A tyrosine on a strand of MinC, its broad ring set among leucines and isoleucines, is our landmark on this target. MinC is a septum site-determining protein that helps bacteria place their division site, and this version comes from Burkholderiaceae. The binder is a nanobody of 112 residues.

Target sequence: MAPEQASEPVPVSNQPGGQTLVIDRPLRSGQQIYAKGDLVVLAPVSHGAEIIAEGNIHIYAPLRGRALAGVHGNHDARIFCTCLEPELISIAGIYRTTENPLPADVLGKAVQIRLEEEKLMIEPLRLT

Starting nanobody: EVQLVESGGGLVQAGGSLRLSCVASGITIKNRQMAWYRQPPGNERDWVATIFLERLLYADSVKGRFTVSRDNAKNTLYLQMNSLEPEDTATYYCWDSRRRIWGQGTLVTVSS

Predicted complex (target, then binder):
């Protein structure tokens, strides 16, 4: 049963952790986005751009910048990305940069990223 | 044992400045994601600032007024707060997201 709303058609959520933030424009170098809840990005995240969420991050475009999910220490947060080419990925402060090159089976591919223990697991997705 | 100990809070008039310190033990803060949060009286904790590698991230409400930094030799995180406003009144907490550890907090009161 979904909770019910204010006067229609106002799309407001009062849930703890904030609403899902949706960004539908490209993010350029120097731009920073912070979401108190989940973050959905529908356009490229360029080198030097940063996206940060207290919850999960979904990127349906190339990630070339930095993505930081679960920034309160939510080890259950995940990052989903359709084209993973990042400067940095992080969940709950556990991170990986370009100093440790990504293997060919995940670089530029659709992936999910999660923590297992304190290790980032980068797993290909099958989108077709 | 991991500990984070904040200090530097106090009473300050609007327009004033304070510098908060967070001394860490049991972890090394260099390159680590560390953050400041604040809890205004009767409200939930709100994110203030994060330092991660060479990146500094700020809540919109504090951009241009607050600066997060660290001294790796002293294993200490700082929050420089300038142009303080009464709405900045809160208990300020240091946070290590990797271990999910809070400090005890330091109270900042900004009077008109």
């Amino acid at each position: 049963m979904a909770p019910e709303q204010a006067s229609e058609p106002v799309p407001v959520s009062n849930q703890p952790g904030g609403q899902t933030l949706v960004i539908d424009r490209p993010l350029r170098s120097g731009q920073q986005i912070y979401a108190k809840g989940d973050l959905v990005v529908l356009a490229p995240v360029s080198h030097g751009a940063e996206i940060i969420a207290e919850g999960n991050i979904h990127i349906y475009a190339p990630l070339r910048g930095r993505a930081l999910a679960g920034v309160h220490g939510n080890h259950d947060a995940r990052i989903f990305c359709t084209c993973l080419e990042p400067e940095l990925i992080s969940i709950a402060g556990i991170y990986r940069t370009t100093e440790n090159p990504l293997p060919a089976d995940v670089l530029g591919k659709a992936v999910q990223i999660r923590l297992e223990e304190e290790k980032l697991m980068i797993e290909p997705l099958r989108l077709t | 044992e991991v500990q984070l100990v904040e200090s530097g809070g106090g009473l300050v008039q609007a327009g004033g400045s304070l510098r908060l310190s967070c001394v860490a033990s049991g972890i090394t803060i260099k390159n680590r994601q560390m953050a400041w949060y604040r809890q205004p009286p009767g409200n939930e904790r709100d994110w203030v600032a994060t330092i991660f590698l060479e990146r500094l991230l700020y809540a919109d409400s504090v951009k241009g007024r607050f600066t997060v930094s660290r001294d790796n030799a002293k294993n200490t995180l700082y929050l420089q707060m300038n142009s303080l406003e009464p709405e900045d009144t809160a208990t300020y907490y240091c946070w290590d997201s990797r271990r999910r550890i809070w400090g005890q907090g330091t109270l900042v009161t900004v009077s008109s």

Every structure and every change in binding here is a computer's prediction, and none has been measured. Residues are numbered sequentially along each chain, with no antibody numbering scheme.

At the outset, the binder's CDR2 loop rests Phe52 against that tyrosine, the target's Tyr95, while CDR3 reaches the target's His75 and Glu118. Each round is compared with the parent sequence, the best design up to that point.

Suppose someone swaps in Leu57→Trp. Is that an upgrade for binding?

Prediction: yes, an upgrade. Leu57, in CDR2, touches only the target's Ile52. Tryptophan also reaches Tyr34, Leu68 and Val71, so its broad ring probably covers a greasy patch that leucine leaves open. The pose shifts, bringing the binder's Phe52 against target Gly93 and its Arg99 into a salt bridge with target Glu118. Trp57 joins the parent sequence.

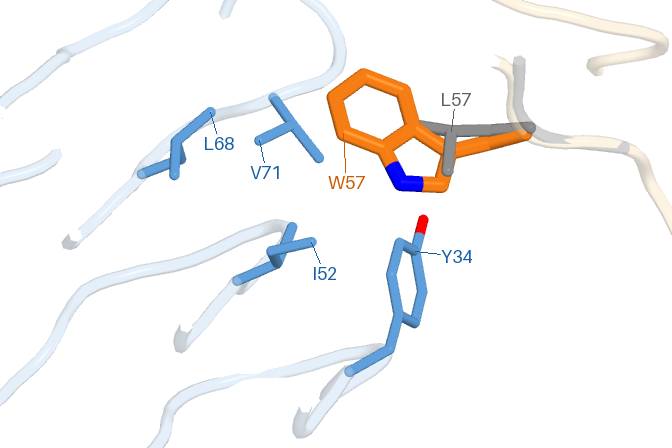
Leu57→Trp beside target Tyr34, Ile52, Leu68 and Val71, with the old binder laid onto the new pose, the old side chain gray, the new one orange and target residues blue. The close-ups each come from a single predicted structure, whose polar contacts are dashed; the text follows the consensus of the predictions, so the two can differ.

What's the verdict on Phe52→Ile + Arg100→Glu?

Prediction: very unfavourable, with much weaker binding. In the parent, Phe52 lies against the target's Leu68, Ser90, Gly93 and Tyr95, and Arg100 in CDR3 leans on target His75. The variant cannot be placed reliably, so we cannot tell whether the lost ring, the reversed charge or both are responsible.

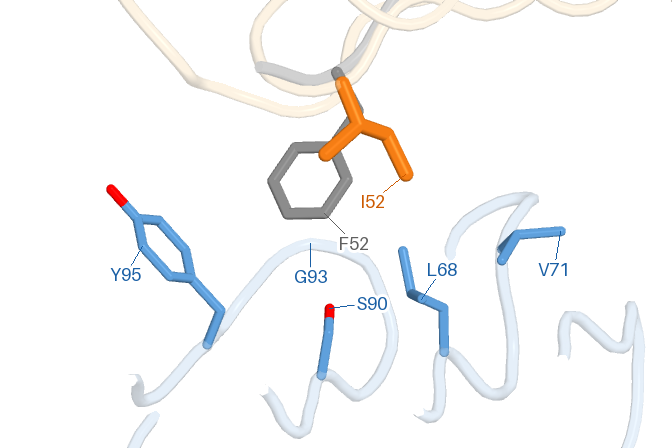
Phe52→Ile near target Leu68, Val71, Ser90, Gly93 and Tyr95, with the variant laid onto the earlier design's pose.

Is binding lower or higher after Phe52→Trp + Trp57→Ile?

Prediction: far lower. Again no trustworthy pose emerges. Tryptophan may crowd the space by target Tyr95, or isoleucine may leave the patch around target Tyr34 bare, but the pair cannot separate these possibilities.

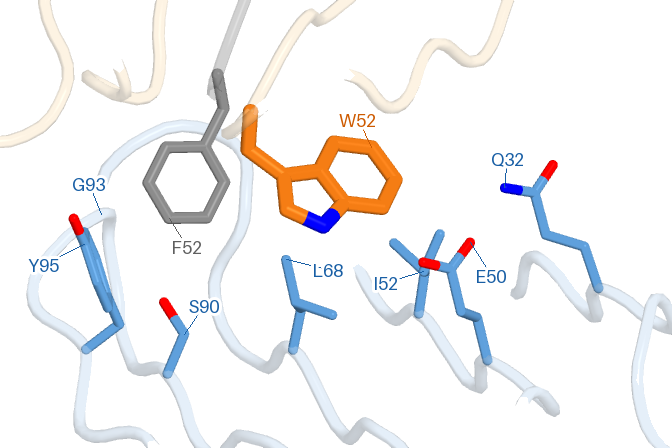
Phe52→Trp among target Gln32, Glu50, Ile52, Leu68, Ser90, Gly93 and Tyr95.

Does Asn31→Met weaken or strengthen the association?

Prediction: it weakens it. This CDR1 position only grazes the target's Tyr95, before and after, so local contacts explain little. The pose shifts and the binder's Arg99 loses its salt bridge to target Glu118, which suggests an indirect cost.

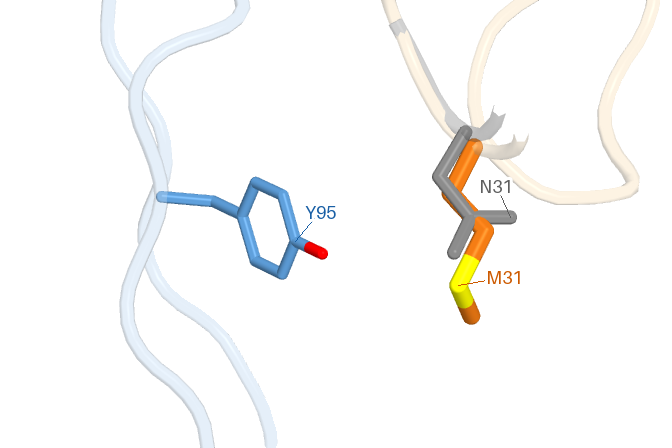
Asn31→Met near target Tyr95.

With Arg100→Tyr, would the binder hold on more firmly?

Prediction: no, much less firmly. Arginine simply rests on the target's His75. In a shifted pose, tyrosine touches both His75 and Gly73, hydrogen bonding to the histidine and to the glycine's backbone. These contacts do not explain the loss, and they warn us against equating a busier interface with a better one.

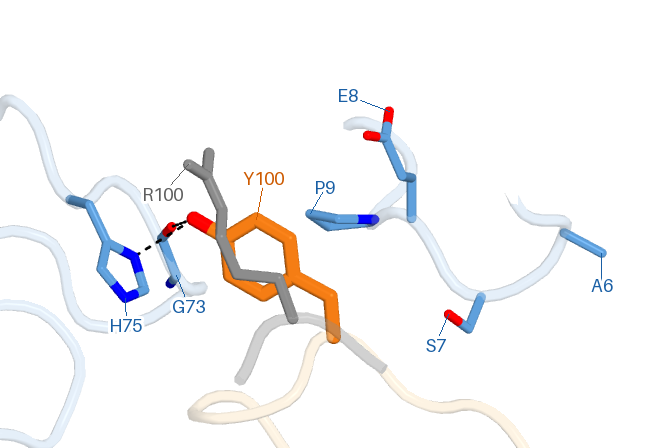
Arg100→Tyr with target Gly73, His75 and the stretch from Ala6 to Pro9.

Suppose we try Leu53→Pro. Is that an upgrade?

Prediction: no, a downgrade. Leu53 in CDR2 sits against the target's Tyr95, which proline scarcely reaches. The pose shifts, and the binder's neighbouring Phe52 loses target Ser90 and Gly93. Proline's short, rigid ring plausibly both removes packing and disturbs the loop.

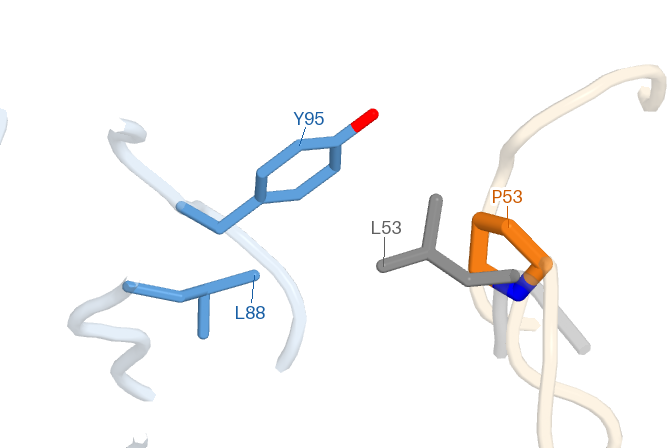
Leu53→Pro beside target Leu88 and Tyr95.

What's the verdict on Gln33→Tyr + Arg55→Tyr?

Prediction: neutral, with binding about unchanged. In CDR1, Gln33 touches target Gly93 and hydrogen bonds to the backbone of Val71. Tyr33 keeps both, adds a backbone hydrogen bond to His72, and presses on Val71, His72 and Ala92. In CDR2, Tyr55 trades arginine's salt bridge with target Glu50 for hydrogen bonds to Glu50 and Arg66, and reaches Leu68. The pose shifts. Either neither swap matters much or their effects cancel, and the parent stays.

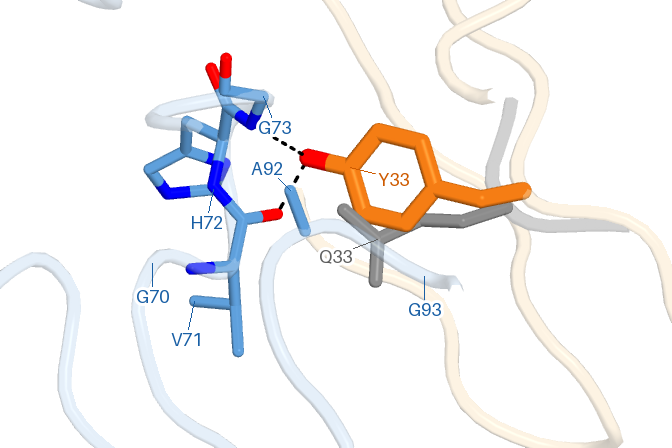
Gln33→Tyr beside target Gly70, Val71, His72, Gly73, Ala92 and Gly93.

Is binding lower or higher after Leu53→Met + Arg55→Asn?

Prediction: lower. Methionine keeps the target's Tyr95 and adds Leu88, while asparagine offers target Glu50 only a hydrogen bond in place of packing and a salt bridge. As the pose shifts, the binder's Phe52 loses target Gly93, Ser97 loses a backbone hydrogen bond to target His75, and Arg99 loses target Glu118. Neither swap can be blamed alone.

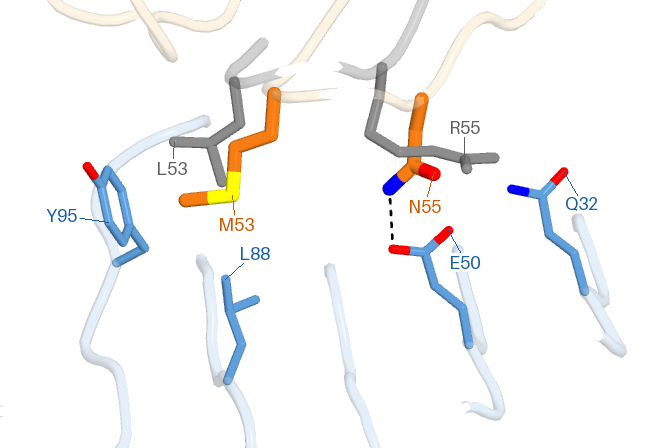
Arg55→Asn and Leu53→Met with target Gln32, Glu50, Leu88 and Tyr95.

Does Leu53→Asn weaken or strengthen the association?

Prediction: it weakens it greatly. The variant has no dependable pose, so its contacts are unknown. A small polar amide is presumably a poor substitute for leucine against the ring of target Tyr95.

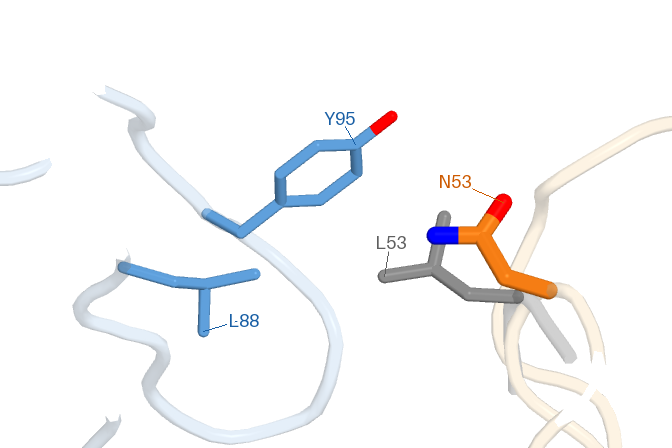
Leu53→Asn near target Leu88 and Tyr95.

With Arg55→Tyr alone, would the binder hold on more firmly?

Prediction: yes, much more firmly. Arginine pairs with the target's Glu50, but brings positive charge near the target's Arg66. Uncharged tyrosine hydrogen bonds to both and lays its ring against Glu50, Ile52 and Leu68, which likely suits this mixed surface better.

In the shifted pose, the binder's Thr50 hydrogen bonds to target His72, and its Glu54 forms a salt bridge with target Arg66, though close to the like-charged Glu50. The binder's Gln33 gives up its backbone hydrogen bond to target Val71. Tyr55 enters the parent, and we can infer that Tyr33 cancelled its benefit earlier.

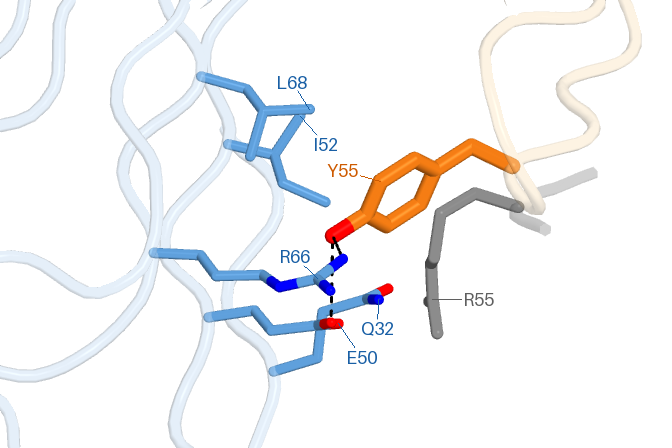
Arg55→Tyr among target Gln32, Glu50, Ile52, Arg66 and Leu68.

Suppose someone swaps in Arg100→Gln. Is that an upgrade?

Prediction: no, more of a wash. In this parent Arg100 both touches and hydrogen bonds to the target's His75, and glutamine does the same. The positive charge appears dispensable, though the parent keeps arginine.

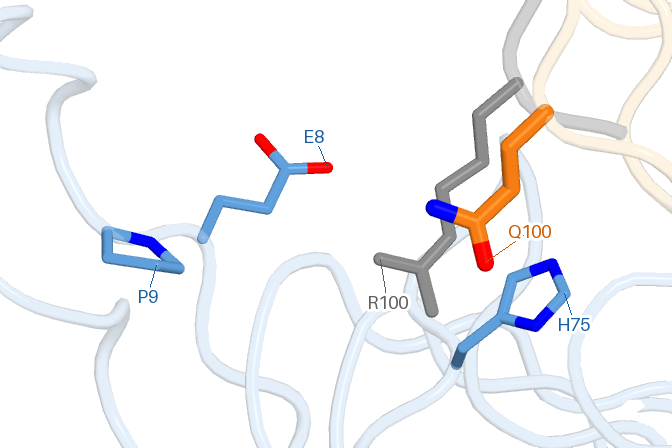
Arg100→Gln near target Glu8, Pro9 and His75.

What's the verdict on Asn31→Asp + Arg100→Gln?

Prediction: neutral, with binding essentially unchanged. Aspartate, like asparagine, only brushes the target's Tyr95. Gln100 still rests on target His75, this time without the hydrogen bond, so that bond seems to count for little.

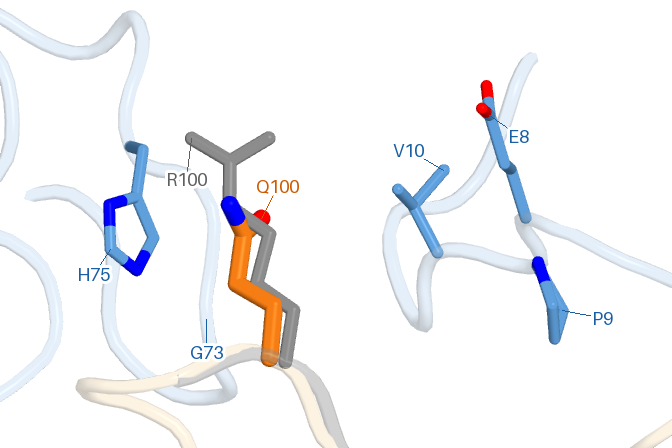
Arg100→Gln with target Glu8, Pro9, Val10, Gly73 and His75.

Is binding lower or higher after Tyr55→Trp + Arg99→Asn?

Prediction: lower. Tryptophan keeps a hydrogen bond to the target's Glu50 and packs against Glu50, Arg66 and Leu68, but loses the hydrogen bond to Arg66 and the contact with Ile52. In CDR3, Asn99 gives up the salt bridge to target Glu118 and finds no lasting partner. Either loss could matter.

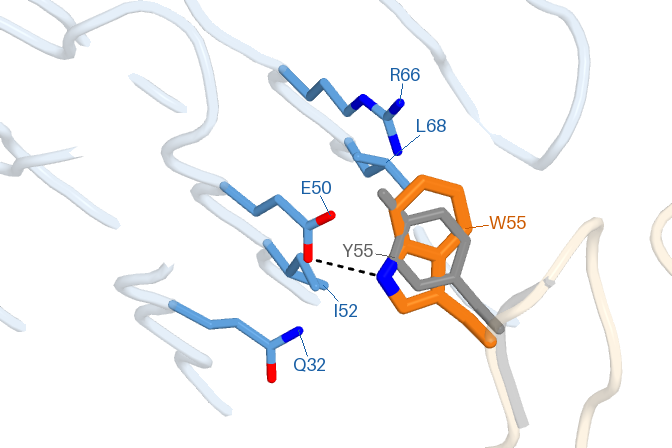
Tyr55→Trp among target Gln32, Glu50, Ile52, Arg66 and Leu68.

Does Tyr55→Arg + Trp57→Ile weaken or strengthen the association?

Prediction: it weakens it greatly. Arg55 regains the salt bridge with target Glu50 but sits against the like-charged Arg66. Ile57 keeps only target Ile52, letting go of Tyr34, Leu68, Val71 and His72. The pose shifts, and among other changes the binder's Thr50 loses target His72 and Phe52 loses target Gly93. The shares are unknown, but the result fits the earlier gains from rings at both positions.

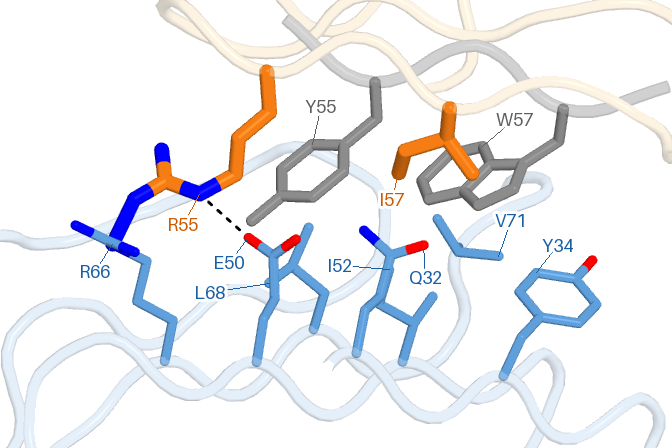
Tyr55→Arg and Trp57→Ile with target Gln32, Tyr34, Glu50, Ile52, Arg66, Leu68 and Val71.

With Gln33→Leu + Trp57→Phe, would the binder hold on more firmly?

Prediction: yes, more firmly. Gln33 by now touches only the target's Gly93, whereas leucine also reaches Val71 and Ala92, a plausible match for these small nonpolar residues. Phe57 gives up target Leu68 but keeps Tyr34, Ile52, Val71 and His72. The binder's Ser97 also gains a hydrogen bond to target His75. Neither swap is tested alone, so the credit belongs to the pair, and both pass into the parent.

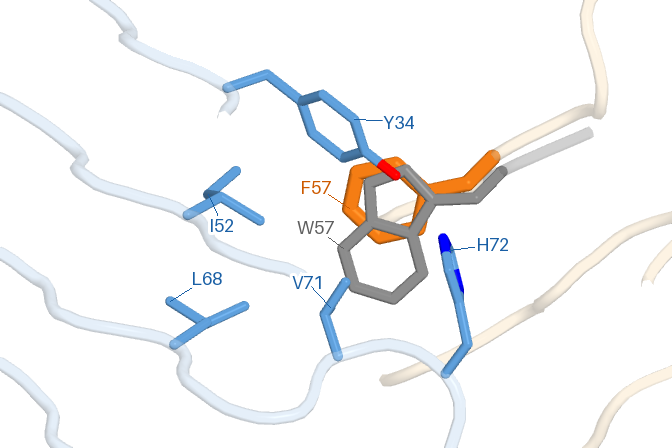
Trp57→Phe beside target Tyr34, Ile52, Leu68, Val71 and His72.

Suppose we try Arg98→Ala. Is that an upgrade?

Prediction: no, about even. Arg98 in CDR3 lies against the target's Ile94 and forms a salt bridge with Glu118, while alanine hardly reaches either. Perhaps the binder's Arg99, which also pairs with Glu118, makes it redundant. The parent stays.

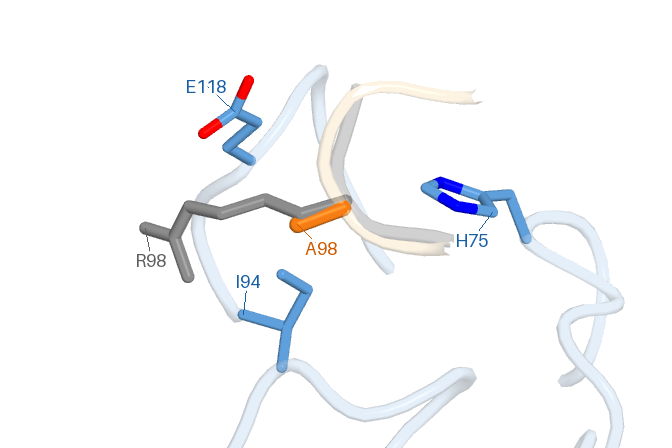
Arg98→Ala near target His75, Ile94 and Glu118.

What's the verdict on Phe52→Leu?

Prediction: very unfavourable, with much weaker binding. Phenylalanine spans the target's Leu68, Ser90, Gly93 and Tyr95. Leucine touches only Leu88 and Tyr95, and the binder adopts a different pose. This single swap suggests that being greasy is not enough here, and that the ring's size and shape help seat the nanobody.

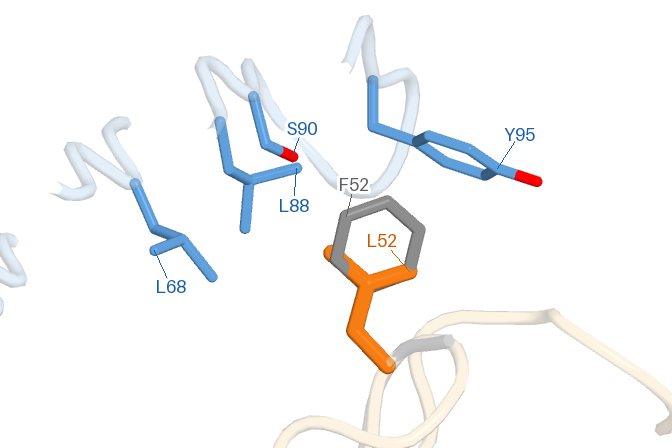
Phe52→Leu with target Leu68, Leu88, Ser90 and Tyr95, the old binder laid onto the new pose.

Is binding lower or higher after Ser97→Arg?

Prediction: far lower. Ser97 in CDR3 hydrogen bonds to the target's His75 and to the backbone of Ala92. Arginine keeps the Ala92 bond, touches Gly73 and reaches Glu118, but loses His75. The pose shifts: the binder's Arg98 and Arg99 both lose target Glu118, while Arg100 leaves His75 to pair with it. The long, charged side chain seems to disrupt a network that serine fits.

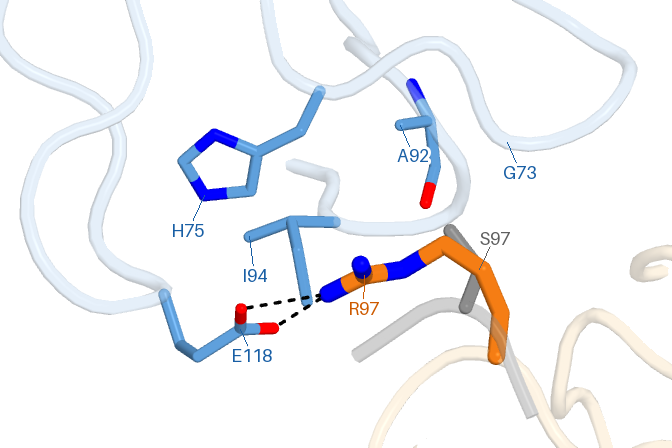
Ser97→Arg among target Gly73, His75, Ala92, Ile94 and Glu118.

The best design overall carries Gln33→Leu + Arg55→Tyr + Leu57→Phe. It is predicted to bind far better than the starting nanobody, with a confidently modelled interface.

Final sequence: EVQLVESGGGLVQAGGSLRLSCVASGITIKNRLMAWYRQPPGNERDWVATIFLEYLFYADSVKGRFTVSRDNAKNTLYLQMNSLEPEDTATYYCWDSRRRIWGQGTLVTVSS

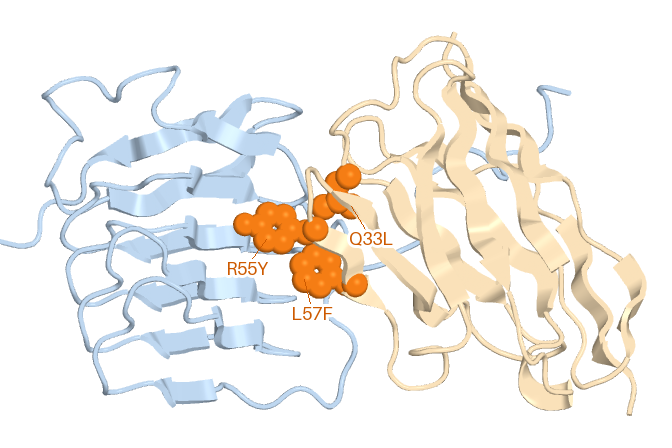
The whole final complex, with the target pale blue, the binder pale orange and side chains that differ from the start as orange spheres.

So what does this target want from a binder? The predictions favor an aromatic CDR2. That means phenylalanine at binder position 52 against target Leu68 and Tyr95, with leucine at 53 beside it. Position 55 does best with tyrosine, which hydrogen bonds to both target Glu50 and Arg66, and position 57 with a ring over target Tyr34, Ile52 and Val71. Leucine at binder position 33 is favored in combination with Phe57.

In CDR3, the predictions favor keeping the small, polar Ser97 by target His75 and Ala92, and probably an arginine within reach of target Glu118. Alanine at binder position 98 and glutamine at 100 are each tolerated. They argue against leucine at 52, proline or asparagine at 53, methionine at 31, and bulky replacements such as Arg97, Tyr100 and apparently Tyr33, however attractive their new contacts look.